Engineer: The target is an actinomycete deazaflavin-dependent oxidoreductase of the nitroreductase family: MSKTLTVPHAISRTIAEGGARLLRSRRLMRAPIWLYRAHLGFVFGSRMLMLEHIGRTTGARRYVVLEVFDHPAPDTYVVVSGFGARAQWFRNVQAHPDVRVYLGGHAPAHATARRLTPTEADTALAAYTRRHPRAWDTFKPVIENTLGAAIGDQDTELPMIGLRLASVPR

The starting design is an 82-residue minibinder: MDAILTAINLLNELEDEIDDDDDDDDDSGDTKKLLKQLEQIEEKLTKDLKKYKGDYNDPRSKILFKIAKFQYSELKEILKNN

Here is the predicted structure of the unmutated complex.
Amino acid sequence: MSKTLTVPHAISRTIAEGGARLLRSRRLMRAPIWLYRAHLGFVFGSRMLMLEHIGRTTGARRYVVLEVFDHPAPDTYVVVSGFGARAQWFRNVQAHPDVRVYLGGHAPAHATARRLTPTEADTALAAYTRRHPRAWDTFKPVIENTLGAAIGDQDTELPMIGLRLASVPR
Amino acid sequence: MDAILTAINLLNELEDEIDDDDDDDDDSGDTKKLLKQLEQIEEKLTKDLKKYKGDYNDPRSKILFKIAKFQYSELKEILKNN
């Protein structure tokens, strides 16, 4: 959509419209986060969670919505960094392992984050590819391009975090 | 619905990467790389939606797809303007 620039009124309108559009867009872009914060995360079912992580430098609360890659025990959720080990949230939870996790419409649960060992990661990957082969086939190439490496069945380079909840939500 | 949820994950992770409040020693100013990754996510989701069109007719999938498309559009604008 193009805007014609005329006398100062048109410039002022364009700036105001741009700013308002950006603010609405930012809010809607963050809709998954707002849904979880409003306890409406059930719309994502059991396939997603929201992770509250602490900025390693600023101490600020930050939020990222992640797919549940594996759920091997009632208190344990596995999530993957699709952007590699240098991802901000991935580094943040290793610096500050005491985090909170939003599941469905529940109040956030306290959890401890831990990076999975290669053996644990291989197990989670095998479970995911068995359970969700279409999603894996669709997005594996994207993640491989991001990592700069192929993702194999053994010693996977896919960085994973285990989230162990302090109490299991009902 | 699998592909839409995975796309939402990747888009939300990318959004978190754009937020550099805690980037104190990183060279995360690689906007071109992030834009390429964004375009790949959209390409793969689009292919899946075309191939499996009948799988996305329920109201929940429609809502989730709208969220994913909006995230893509806004992230693209942010990255192109950097």

Where do they meet?

Analyst: Binder helix 1 lies against target residues M48, V64 to E67, F83 and F139, and the acidic loop after it approaches target R62. Helices 2 and 3 face the target's R134 to T146 stretch, while helix 4 covers target M29, P32 and F44. All structures and outcomes here are computed, with no measurements behind them.

Engineer: With N9->V, D19->Y and D23->Q, binding stays about equal. True or false?

Analyst: False; predicted binding is worse. Valine touches target M48, but its side chain cannot replace asparagine's hydrogen bond to the target's E67 backbone. Binder Y19 leaves target R62 for R26, and binder Q23 meets target Q88. The missing backbone bond may matter, though no substitution is isolated.

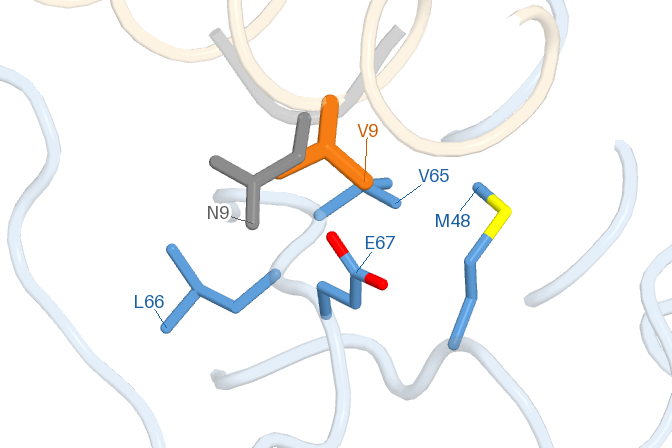
N9->V beside target L66 and E67, with the old side chain gray, the new one orange and target residues blue. Dashes in these pictures mark polar contacts in a single prediction; the description keeps to bonds found in a majority of the models.

Engineer: Is a design with D19->E, D22->N and Y52->F worth synthesizing for tighter binding?

Analyst: Probably not; predicted binding matches the start. Glutamate forms a salt bridge with target R30, asparagine trades target G55 and T58 for R62 and Q88, and phenylalanine rests against target R134 just as tyrosine does. The exchanges may balance out.

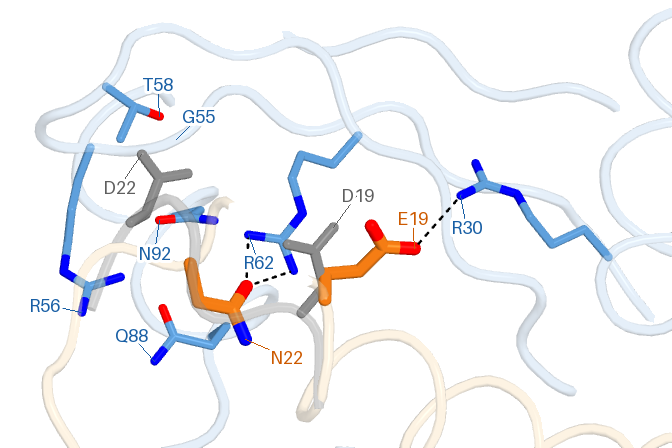
D22->N and D19->E with target R30, T58, R62 and Q88.

Engineer: Would N9->K alone help or hurt?

Analyst: Hurt, by the prediction. Lysine stays against target L66 and E67, but hydrogen-bonds to the backbone of V80 instead of E67. A short polar side chain seems to suit this strand better than a long charged one.

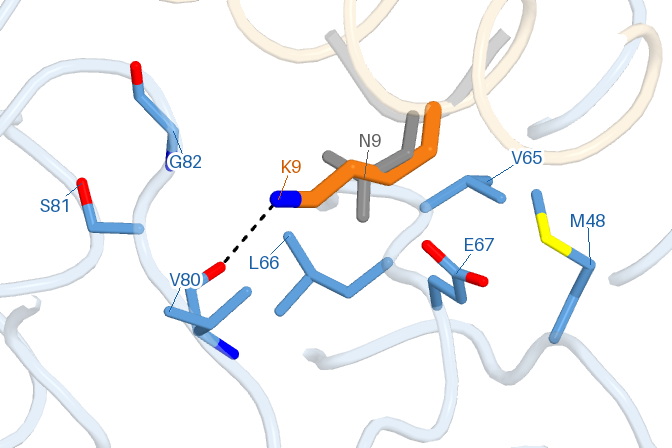
N9->K with target L66, E67 and V80.

Engineer: Does N9->K combined with Y56->E and F70->I bind about as well as the start?

Analyst: No, it is predicted to be far worse. Lysine again misses the target's E67 backbone, glutamate loses tyrosine's hydrogen bond to target R134, and isoleucine reaches only target L28, where phenylalanine also covers S25 and M29. These losses may compound the cost of lysine.

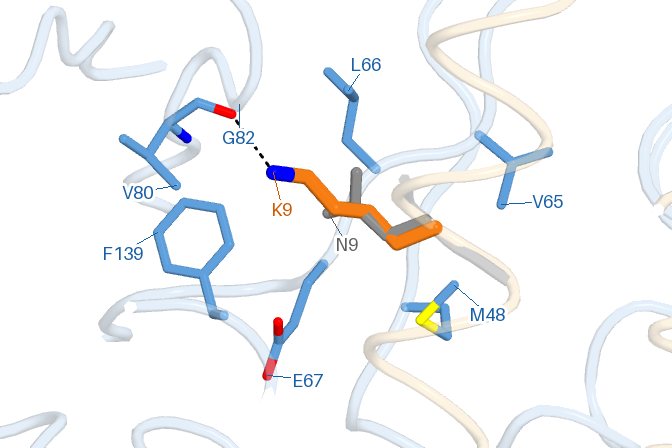
N9->K with target M48, L66, E67 and V80.

Engineer: Are D23->T, D55->W and E74->H worth making together?

Analyst: Probably not; computed binding looks unchanged. Position 23 has little contact to lose. Tryptophan gives up a salt bridge with target R134, suggesting that bridge is dispensable. Histidine keeps contact with target M29 but loses the hydrogen bond to S25.

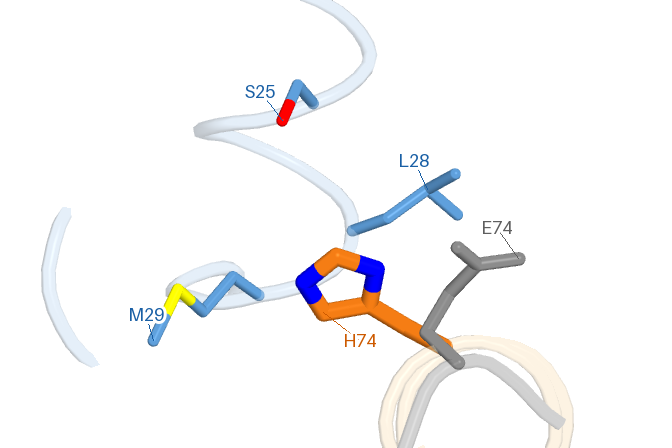
E74->H with target S25, L28 and M29.

Engineer: Would E74->G help or hurt?

Analyst: It is predicted to help, and this becomes the best design so far. Glycine loses the hydrogen bond to target S25 and only grazes that helix. Elsewhere, binder I8 gains target P32, and binder D16 bonds to the target's W89 backbone. Since the histidine design shows no gain, removing bulk may be what lets the binder settle.

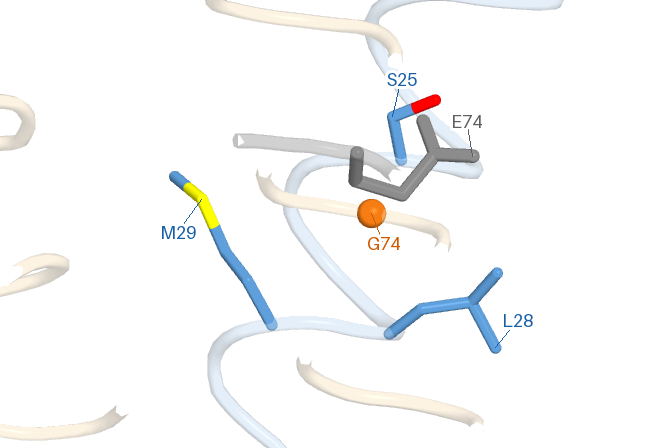
E74->G with target S25, L28 and M29.

Engineer: Keeping G74, adding Y52->G, D55->G and R60->H leaves binding about equal. True or false?

Analyst: False; modelled binding is far worse. Both glycines lose contact with target R134. Histidine keeps arginine's bond to the target's V43 backbone but not to F44. Tryptophan at 55 also loses the salt bridge without evident harm, so I suspect the missing ring at 52, or glycine loosening the region around helix 3.

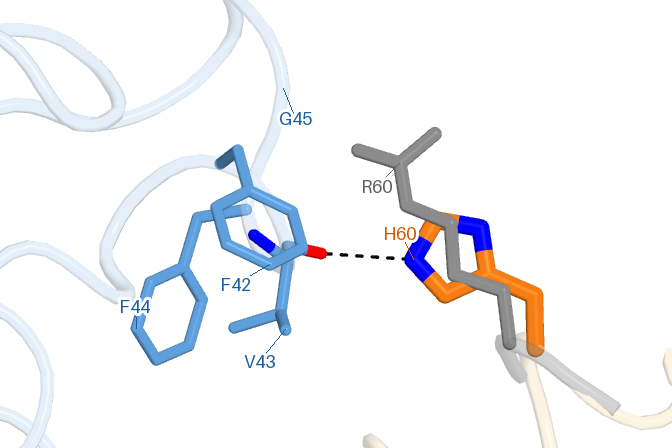
R60->H with target V43 and F44.

Engineer: Do E13->Q, D22->A and L45->I justify a synthesis?

Analyst: Probably not; expected binding is level with the best design so far. Glutamine preserves glutamate's hydrogen bonds to target W89 and the G82 backbone, so the charge seems optional. Alanine leaves target G55 and T58 for Q88, while isoleucine makes firmer contact with target F139.

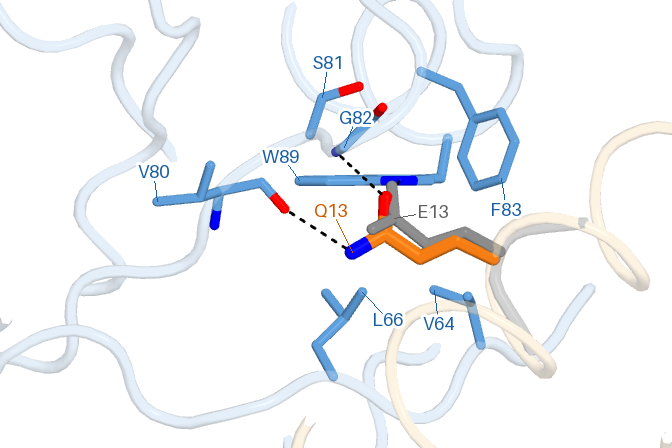
E13->Q with target G82, F83 and W89.

Engineer: Would E13->M, D16->Q and D23->Q help or hurt?

Analyst: Hurt, in the model. Methionine stays against target F83 but lacks the hydrogen bonds to G82 and W89. Binder Q16 bonds to target W89, yet loses aspartate's links to target H53 and R62, including the salt bridge. Position 23 remains peripheral. The polar losses at either 13 or 16 could explain the decline.

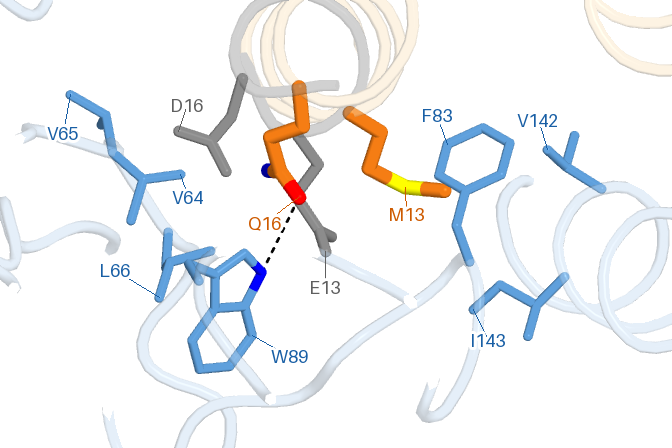
E13->M and D16->Q with target V64, F83, W89 and V142.

Engineer: D20->N makes little difference. True or false?

Analyst: True, as predicted binding is about equal. Aspartate has no stable partner, while asparagine touches target Q88. An extra contact from this probably flexible loop seems to add little.

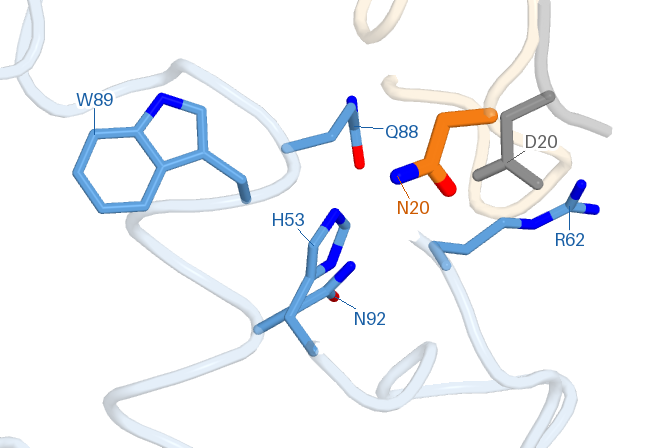
D20->N with target R62 and Q88.

Engineer: Is the design with D19->A, D23->N and R60->E worth making?

Analyst: Probably not; computed binding is similar. Alanine loses a salt bridge with target R30, asparagine finds no lasting partner, and glutamate drops arginine's bonds to the target's V43 and F44 backbone. That tolerance points toward the glycines as the trouble in the earlier R60->H design.

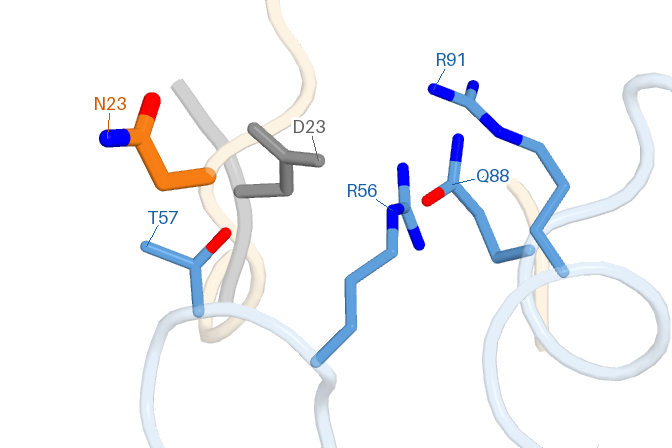
D23->N with target R56, T57 and Q88.

Engineer: Would L5->F, N9->S and N12->G help or hurt?

Analyst: Help, by the prediction, making this the best design so far. Phenylalanine keeps leucine's contacts with target R47 and M48 and extends to F44, plausibly covering more hydrophobic surface. Serine retains the bond to the target's E67 backbone that valine and lysine lose. Glycine gives up a bond to the target's V65 backbone. The three arrive together, so none earns the credit alone.

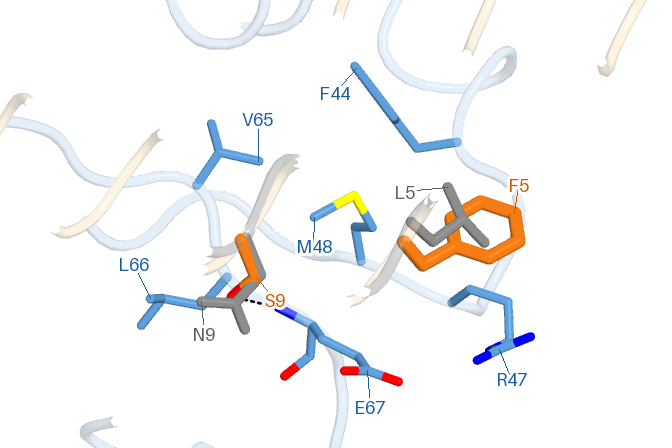
N9->S and L5->F with target F44, M48 and E67.

Engineer: With those carried forward, does A3->L leave binding about equal?

Analyst: Yes, the prediction is about the same. Leucine adds target R134 and A135 to alanine's contacts with T138 and F139. Meanwhile binder A7 loses target F139, so contact may simply be redistributed.

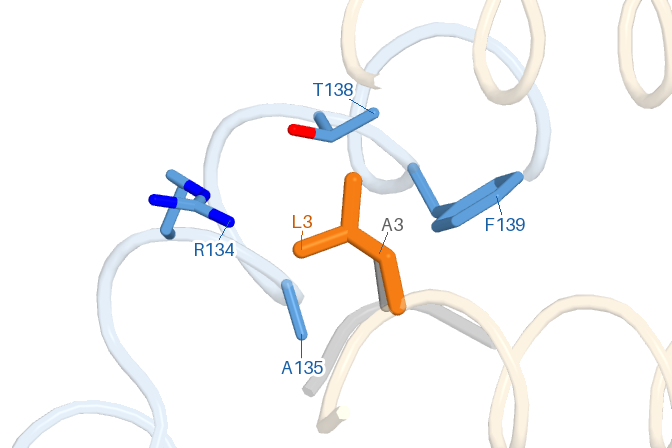
A3->L with target R134, A135, T138 and F139.

Engineer: Is D24->P worth synthesizing?

Analyst: Probably not; modelled binding looks unchanged. Proline loses aspartate's salt bridge with target R91 and finds no replacement. Salt bridges exposed to water often contribute little, which may apply here.

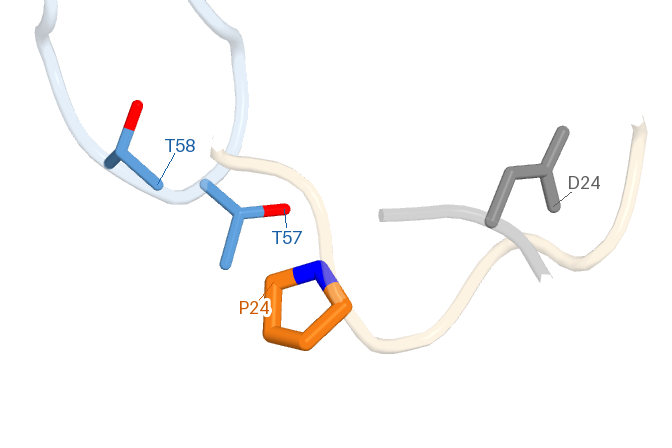
D24->P near target T57 and T58, with the old binder overlaid on the new pose.

Engineer: Would D22->E help or hurt?

Analyst: Neither, according to the prediction. Glutamate hydrogen-bonds more extensively along the target's R56 to T58 loop, but loses aspartate's salt bridges with target R56 and R62. The gains and losses may cancel.

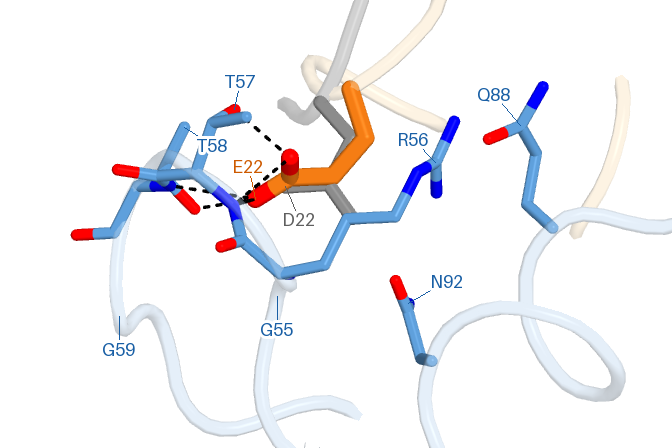
D22->E with target R56, T57 and T58.

Engineer: Which design is best overall?

Analyst: The one carrying L5->F, N9->S, N12->G and E74->G, which has a confidently modelled interface and is predicted to bind better than the start: MDAIFTAISLLGELEDEIDDDDDDDDDSGDTKKLLKQLEQIEEKLTKDLKKYKGDYNDPRSKILFKIAKFQYSGLKEILKNN

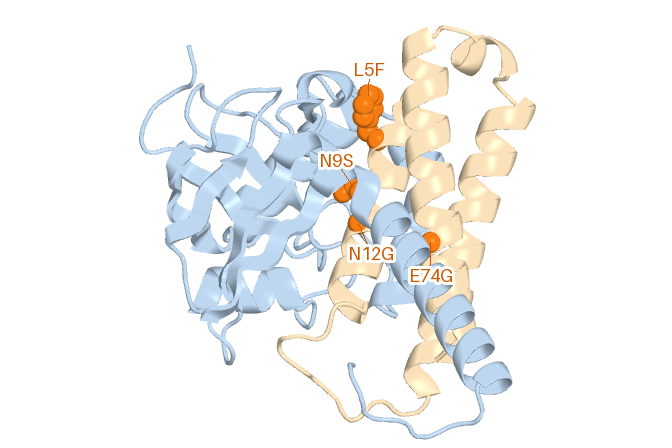
The final complex, with the target pale blue, the binder pale orange and side chains that differ from the start as orange spheres.

Engineer: What does this target want from a binder?

Analyst: The predictions favor an interface anchored by helix 1. Binder position 9 suits a short polar residue that bonds to the target's E67 backbone. From combined substitutions, I infer that 13 suits glutamate or glutamine facing target G82 and W89, and 16 suits aspartate beside target H53 and R62. Phenylalanine at 5, against target F44 and M48, is favored together with serine at 9 and glycine at 12. On helix 4, glycine at 74 is favored on its own.

Substitutions in the acidic loop bring no predicted gain. The predictions argue against lysine at 9 and, less certainly because they come in combinations, valine at 9, methionine at 13 with glutamine at 16, glutamate at 56 with isoleucine at 70, and glycines at 52 and 55.